The starting design is an 84-residue minibinder that lays its first strand along an edge strand of the target, a UspA domain-containing protein from an unclassified Paenibacillus, and rests its second helix alongside. All structures and outcomes described here are computed, not measured.

Target sequence: MSFYSKILVAHDGSELAEKALKTAMKLAGVDKRIELHILHVLKPLPLLDFLEAGEESVKVLRRERAELMMNEIKESLDGMGNPIVIKISEGHPEKKIVNYAEHHACDMIIMGSRGLGGIKEFFLGSVSHYVVQHAKVPTFIIK

Starting binder sequence: MSKKKENEENLIEIEIYQNIGDGVTLRLRVWVDEDDEDDFKSVMMLYESLQSLIDKHKLSDSGVSIEELKKMLDEFEKEIDKRQ

Modelled complex:
């Protein structure tokens, strides 16, 4: 049994990400010393979206939605007893997930096989495909 | 109401990907009953066993030996059989 493990959960708000989070909660539940890190990455906005809504107001709305989601996740984790770290980052999810795991010494990554716009079949989405190829720690893909 | 009921067919599929040297990636597929705490403990124990065997056989180094990989997989299979 691994004590003092640090599990990184990549959460993009999809149903599969929620399943991955619940699975990670149960895996972390085997030892209350396991740290659970939940990372959400805000993707860069396409330039065309800026022209319709104004760059600053669009960024604020997206950040507020991400914060609401992460607050709901934080509340759902109440009572676990494990150390919980919640983080919102901005940038390319695939690189931010891998870099986060390295910089925080996470020893496993848990994520869904697909994100919000993923294909229904057995193939990995682009983010999970990048992560399994580049992570230096095991990646648990939840289907 | 059926969403809260325990279901013996309510399995979670987990694929575990582990990069080892020379672009080789190990892939394990496991199923756990979401209502069985012992299944989750078993996954964490298998994960630790796998990491230990990768270290023992130096499979995270460059120049992964096919012979060392076969030895590691044979040992891992024996550990899985012991847990049954």
């Amino acid at each position: 049994m691994s004590f003092y493990s640090k599990i990184l959960v990549a959460h993009d708000g999809s149903e599969l990400a929620e399943k991955a989070l619940k699975t990670a909660m149960k895996l972390a539940g085997v030892d209350k010393r396991i740290e659970l890190h939940i990372l959400h990455v805000l993707k860069p906005l396409p330039l065309l979206d800026f022209l319709e809504a104004g760059e600053e107001s669009v960024k604020v709305l997206r950040r507020e939605r991400a914060e609401l989601m992460m607050n709901e996740i934080k509340e759902s984790l109440d009572g676990m007893g494990n150390p919980i770290v919640i983080k919102i980052s901005e940038g390319h999810p695939e690189k931010k997930i891998v870099n986060y795991a390295e910089h925080h010494a996470c020893d496993m990554i848990i994520m869904g096989s697909r994100g919000l716009g993923g294909i229904k079949e057995f193939f990995l989405g682009s983010v999970s495909h990048y992560v399994v190829q580049h992570a230096k720690v095991p990646t648990f893909i939840i289907k | 109401m059926s969403k809260k009921k325990e279901n013996e067919e309510n399995l979670i599929e987990i694929e575990i990907y582990q990069n080892i040297g020379d672009g080789v990636t190990l892939r394990l597929r496991v199923w756990v009953d979401e209502d069985d705490e012992d299944d989750f403990k078993s996954v964490m124990m298998l994960y630790e066993s796998l990491q230990s065997l990768i270290d023992k056989h130096k499979l995270s180094d460059s120049g992964v030996s096919i012979e060392e990989l076969k030895k590691m997989l044979d040992e891992f299979e024996k550990e899985i059989d012991k847990r049954q």

Binder Glu13, Glu15 and Tyr17 form backbone hydrogen bonds with target Lys143, Ile141 and Thr139, while binder Ile14 and Ile16 pack against target Phe140. The binder's helix covers target Leu27, Val30, Met108 and Pro138. Mutations are always in the binder, and each variant is compared with the incumbent, the best design so far.

Variant 1 carries glutamate 34 to lysine, tyrosine 47 to phenylalanine and glutamine 51 to lysine, and is predicted to bind more readily. On the helix, Phe47 gives up a hydrogen bond to the backbone of target Asp107 but keeps the ring against Met108, Pro138 and Phe140. Lys51 leaves target Pro138 for a salt bridge with Asp107, and binder Leu50 and Ile54 now meet the proline. Loop residue 34 loses its backbone hydrogen bond to target Lys26. Charge pairing plausibly helps, though no mutation is isolated. This variant becomes the incumbent.

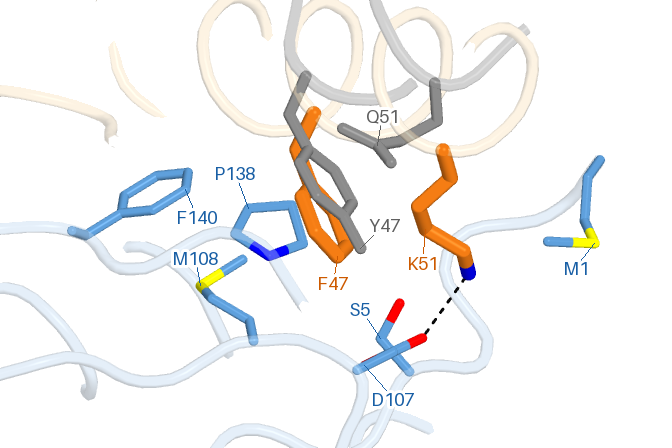
Tyrosine 47 to phenylalanine and glutamine 51 to lysine near target Asp107, Met108 and Pro138, with old side chains gray, new ones orange and target residues blue. Throughout, dashed lines are the polar contacts of just the one model drawn; the text follows the consensus of the predictions, so the two can differ.

With isoleucine 12 to phenylalanine, glutamine 18 to asparagine and valine 43 to phenylalanine, modelled binding in variant 2 moves sharply downward. No reliable pose emerges. In the incumbent, Ile12 only grazes the target, Gln18 rests on target Pro138, and Val43 fits against target Leu27 and Phe140, where a large ring may lack room.

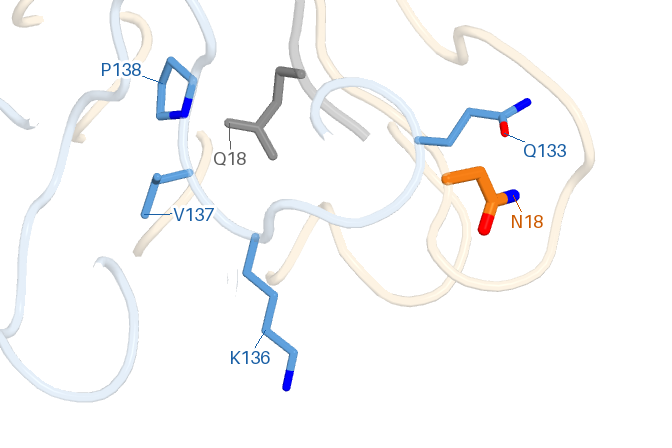
Glutamine 18 to asparagine, overlaid on the incumbent's pose, near target Lys136, Val137 and Pro138.

Variant 3, with glutamate 15 to serine, isoleucine 16 to tyrosine and phenylalanine 40 to valine, behaves as a severely compromised binder in prediction. Its placement is uncertain. Serine cannot keep the salt bridge to target Lys143, tyrosine may crowd Phe140, and valine offers less surface to Lys26 and Leu27.

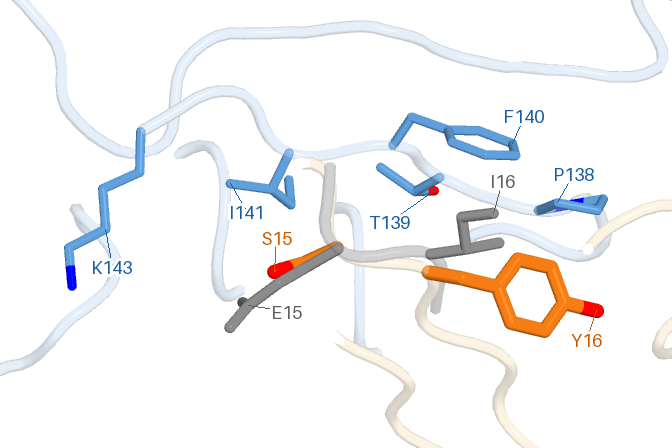
Glutamate 15 to serine and isoleucine 16 to tyrosine near target Phe140, Ile141 and Lys143.

Valine 43 to glutamate with methionine 44 to glutamine, variant 4, is probably a far worse binder. It has no dependable docked structure. The original helix residues together cover target Phe3, Leu27, Val30, Met108 and Phe140, and burying polar groups against this hydrophobic patch is likely to be costly.

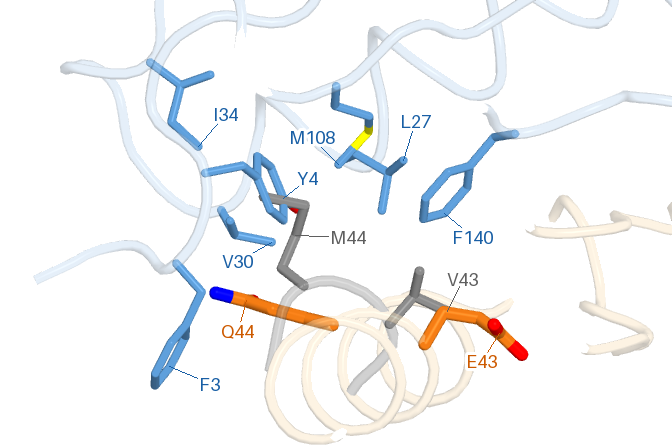
Valine 43 to glutamate and methionine 44 to glutamine near target Leu27, Val30, Met108 and Phe140.

Given isoleucine 54 to valine and aspartate 61 to glutamine, variant 5 is expected to bind much as before. The shorter Val54 loses target Pro138, and loop position 61 has no lasting contact either way. Binder Gln18 gains a hydrogen bond to the backbone of target Lys136, while Lys51 packs less against Asp107. The contact at 54 appears dispensable, and the incumbent stays.

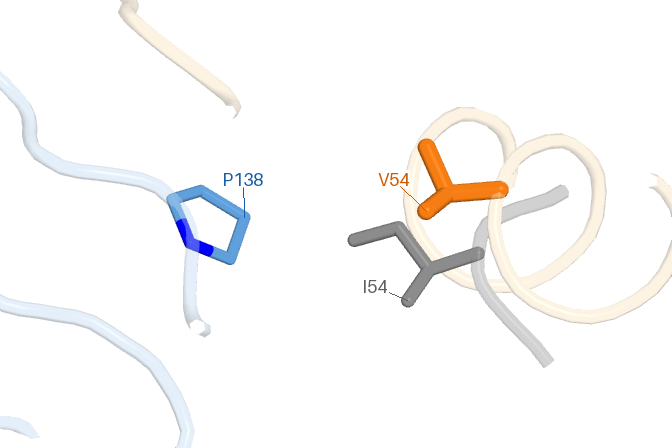
Isoleucine 54 to valine beside target Pro138.

After phenylalanine 47 to tyrosine and isoleucine 54 to methionine, computed binding in variant 6 moves downward. Tyr47 adds hydrogen bonds to target Asp107, but binder Lys51 stops packing on that residue and Met54 loses Pro138. Similar losses are tolerated in variant 5, so the hydroxyl may not repay the cost of shedding its water, although methionine could also be responsible.

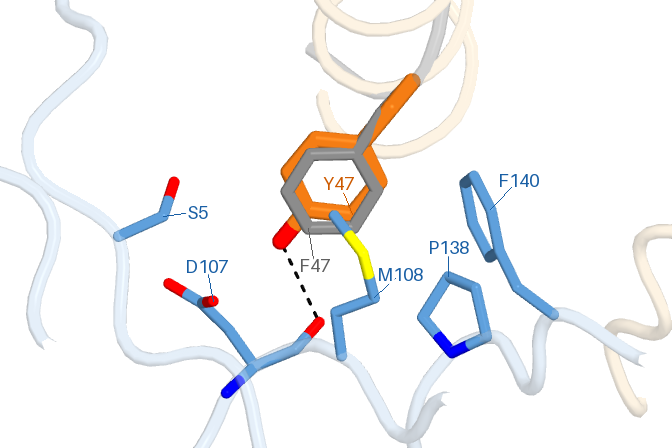
Phenylalanine 47 to tyrosine near target Asp107, Met108, Pro138 and Phe140.

Variant 7 combines methionine 45 to lysine, phenylalanine 47 to histidine and aspartate 61 to glycine, and is modelled as equivalent to the incumbent. His47 keeps target Asp107, Met108 and Pro138 but loses Phe140. Contacts with target Phe3 and the salt bridge from binder Lys51 disappear, while binder Lys41 gains target Val30. None of the lost contacts seems essential, but the mutations are not kept.

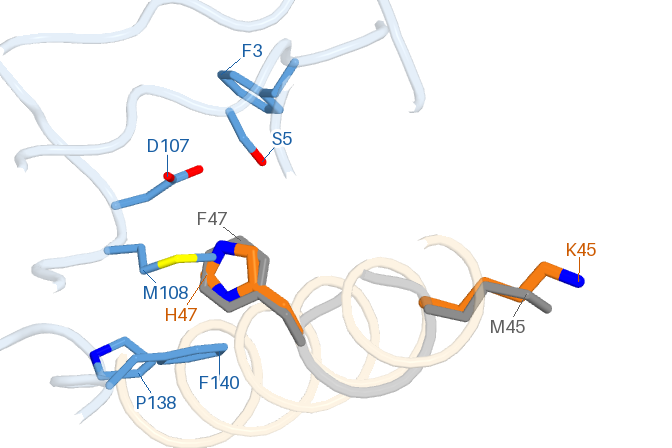
Methionine 45 to lysine and phenylalanine 47 to histidine near target Phe3, Asp107, Met108 and Phe140.

For variant 8, with glutamate 15 to proline, phenylalanine 40 to tryptophan and phenylalanine 47 to glutamate, the forecast is much poorer binding. The complex cannot be placed with confidence. Proline lacks the amide hydrogen for pairing with target Ile141, tryptophan may be too large beside Leu27, and Glu47 would bring a like charge toward Asp107.

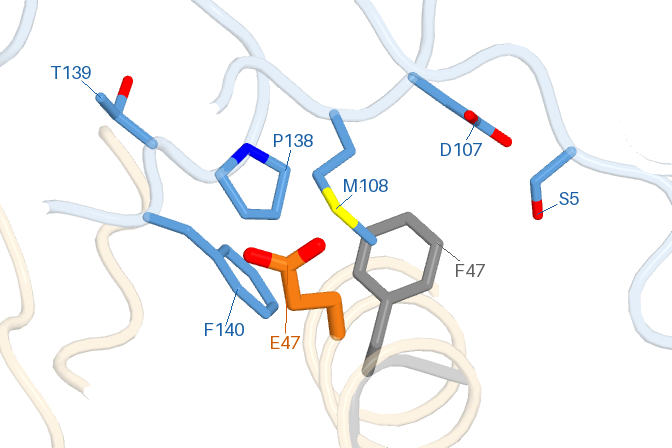
Phenylalanine 47 to glutamate, overlaid on the incumbent's pose, near target Asp107, Met108 and Phe140.

With methionine 45 to lysine and phenylalanine 76 to tyrosine, variant 9 is predicted to bind more readily. The contacts do not explain this. Neither Lys45 nor Tyr76, on the third helix, touches the target consistently, and contacts with target Phe3 and between binder Ile54 and target Pro138 are lost. The more polar side chains may instead suit the binder's own fold or surface. Both are carried forward in the new incumbent.

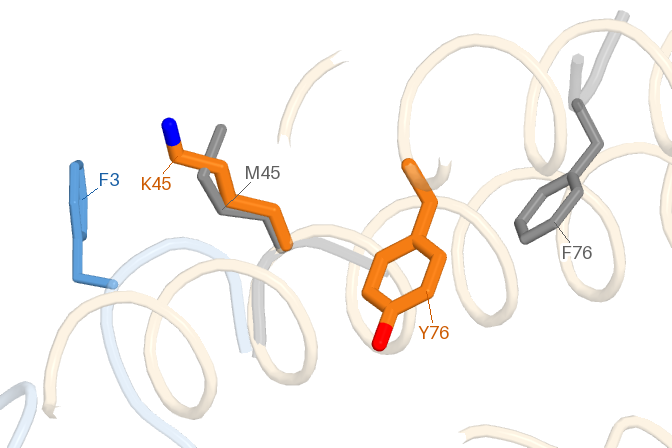
Methionine 45 to lysine and phenylalanine 76 to tyrosine, shown with target Phe3.

Glutamine 18 to arginine, glycine 21 to proline and valine 64 to methionine move modelled binding steeply downward in variant 10. No trustworthy pose results. Of the original residues, only Gln18 holds a contact, with target Pro138. Arginine would add charge near target Lys136, and proline could distort the end of the binder's first strand.

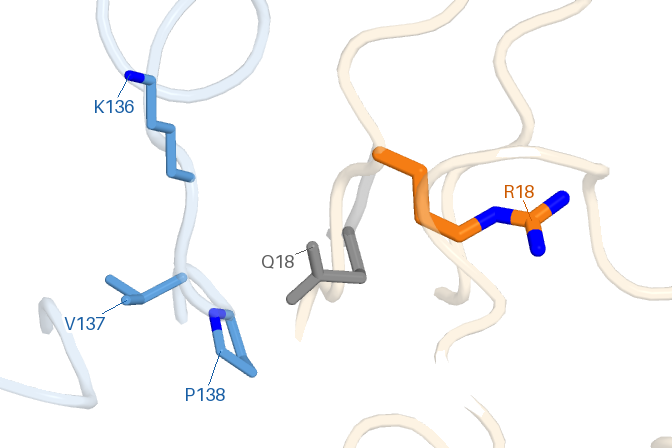
Glutamine 18 to arginine, overlaid on the incumbent's pose, near target Lys136 and Pro138.

Variant 11, with isoleucine 14 to methionine and leucine 50 to isoleucine, behaves as a weaker binder in the model. Met14 still packs on target Phe140 and Ile142, but Ile50 loses Pro138. Isoleucine's branching near the backbone generally suits strands better than helices, so either mutation may be unfavorable.

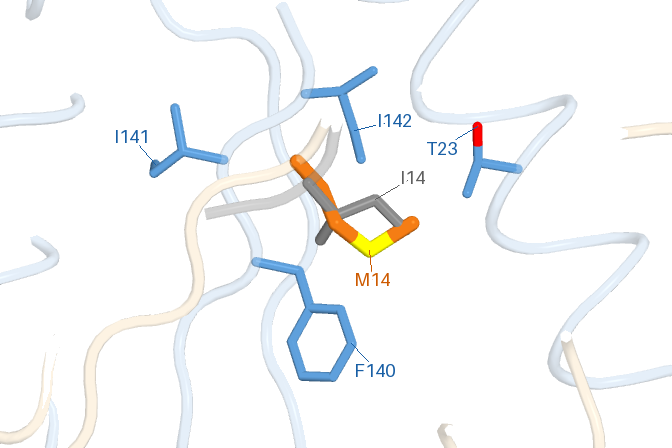
Isoleucine 14 to methionine near target Thr23, Phe140 and Ile142.

Glutamine 18 to tryptophan, lysine 34 to glutamate and phenylalanine 47 to lysine, variant 12, probably leave binding about unchanged. Trp18 keeps target Pro138, and Glu34 regains the backbone hydrogen bond to Lys26. Lys47 trades Pro138 and Phe140 for a hydrogen bond to target Ser5 and a salt bridge with Asp107. Binder Glu13 and Leu50 lose their contacts, so gains and losses may cancel. The incumbent is retained.

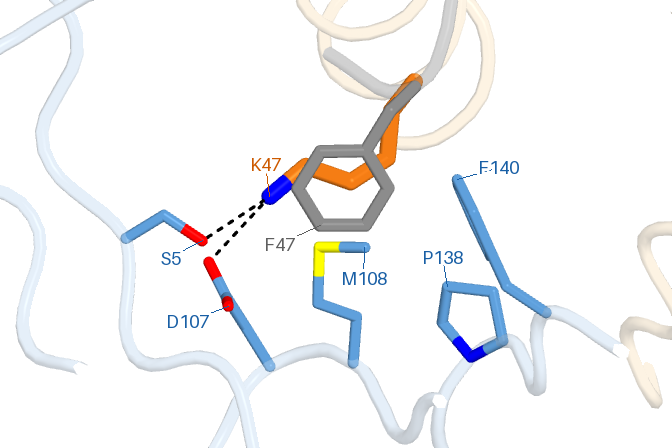
Phenylalanine 47 to lysine near target Ser5, Asp107 and Met108.

Bearing asparagine 19 to leucine and phenylalanine 40 to aspartate, variant 13 is expected to bind far less readily. It finds no convincing position on the target. Leucine cannot reproduce the hydrogen bonds from Asn19 to the backbone of target Val132, Gln133 and Ala135, and aspartate would put a charge against Leu27.

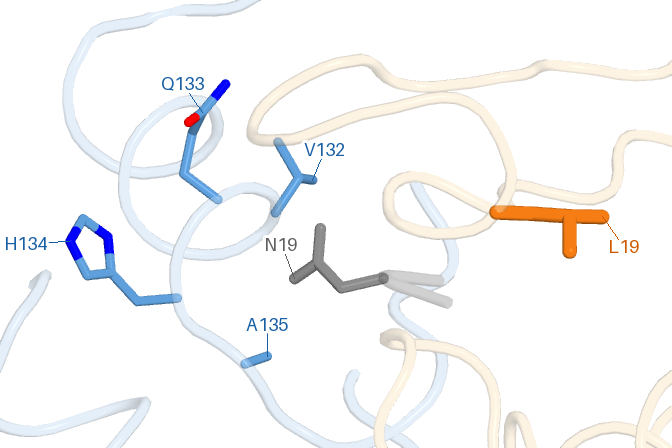
Asparagine 19 to leucine, overlaid on the incumbent's pose, near target Val132, Gln133 and Ala135.

After isoleucine 16 to leucine and valine 43 to serine, computed binding in variant 14 falls markedly. The pose is unreliable. Both original residues pack on target Phe140, so reshaping one and making the other small and polar may uncover that ring.

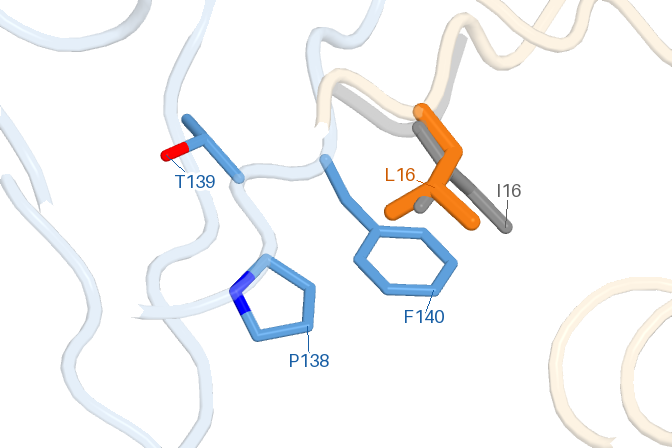
Isoleucine 16 to leucine near target Pro138, Thr139 and Phe140.

Variant 15, with glutamine 18 to tryptophan and lysine 34 to threonine, is predicted to be a severely compromised binder. Trp18 still rests on target Pro138, and the Thr34 backbone bonds to Lys26. Binder Val43 loses target Phe140, Leu50 loses Pro138 and Glu13 packs less on Lys143, while Ile12 gains Thr23. These shifts hardly explain so large a drop, particularly as variant 12 tolerates Trp18.

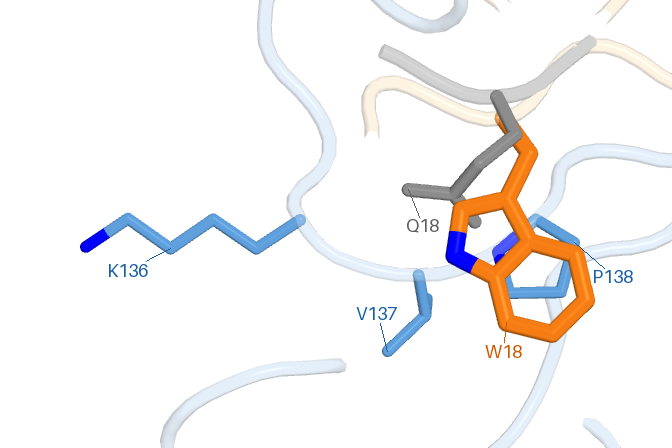
Glutamine 18 to tryptophan near target Lys136, Val137 and Pro138.

Isoleucine 14 to valine, glutamate 15 to glutamine and phenylalanine 40 to histidine make variant 16 a probably worse binder. Val14 keeps target Phe140 and Ile142. Gln15 preserves the strand pairing but not the salt bridge to Lys143, and His40 keeps Lys26 but loses Leu27. Either loss could contribute.

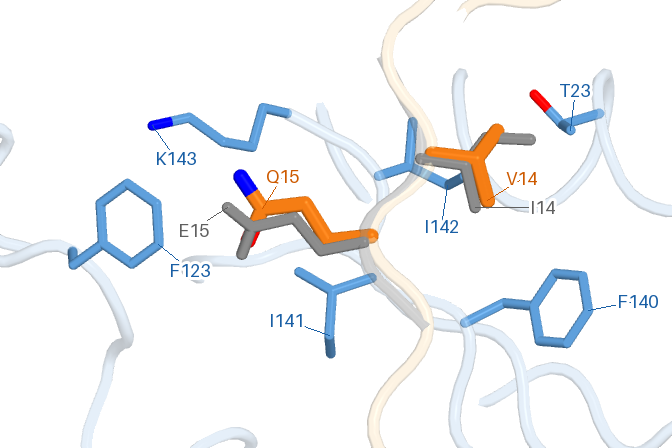
Isoleucine 14 to valine and glutamate 15 to glutamine near target Phe140, Ile142 and Lys143.

The best design overall is variant 9, which has a confidently modelled interface and is predicted to bind better than the start. It carries Lys34, Lys45, Phe47, Lys51 and Tyr76.

Final binder sequence: MSKKKENEENLIEIEIYQNIGDGVTLRLRVWVDKDDEDDFKSVMKLFESLKSLIDKHKLSDSGVSIEELKKMLDEYEKEIDKRQ

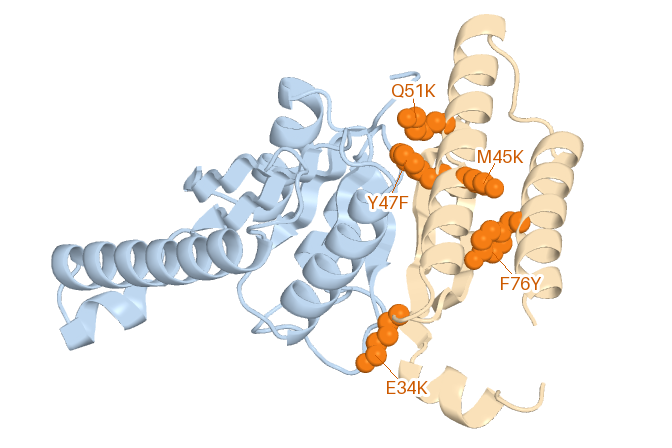
The final complex, with the target pale blue, the binder pale orange and side chains that differ from the start as orange spheres.

The predictions favor a binder strand paired with target Thr139 to Lys143, presenting branched hydrophobic residues at 14 and 16 to Phe140, an acid at 15 to Lys143, Tyr17 to Val132 and Ile141, and an amide at 19 to the backbone around Gln133. On the binder's helix, they favor Phe40, a compact Val43 and Met44 over target Leu27 and its hydrophobic neighbors. Position 47 accepts phenylalanine, histidine or lysine in the combinations tried, and a nearby positive charge, such as Lys51, appears to suit target Asp107.

The predictions disfavor variants that put proline in the pairing strand, polar residues on the Leu27 patch or an acid beside Asp107, and every variant altering binder position 15, 16, 40 or 43 fares worse. Because mutations always come in groups, these preferences for individual positions remain inferences.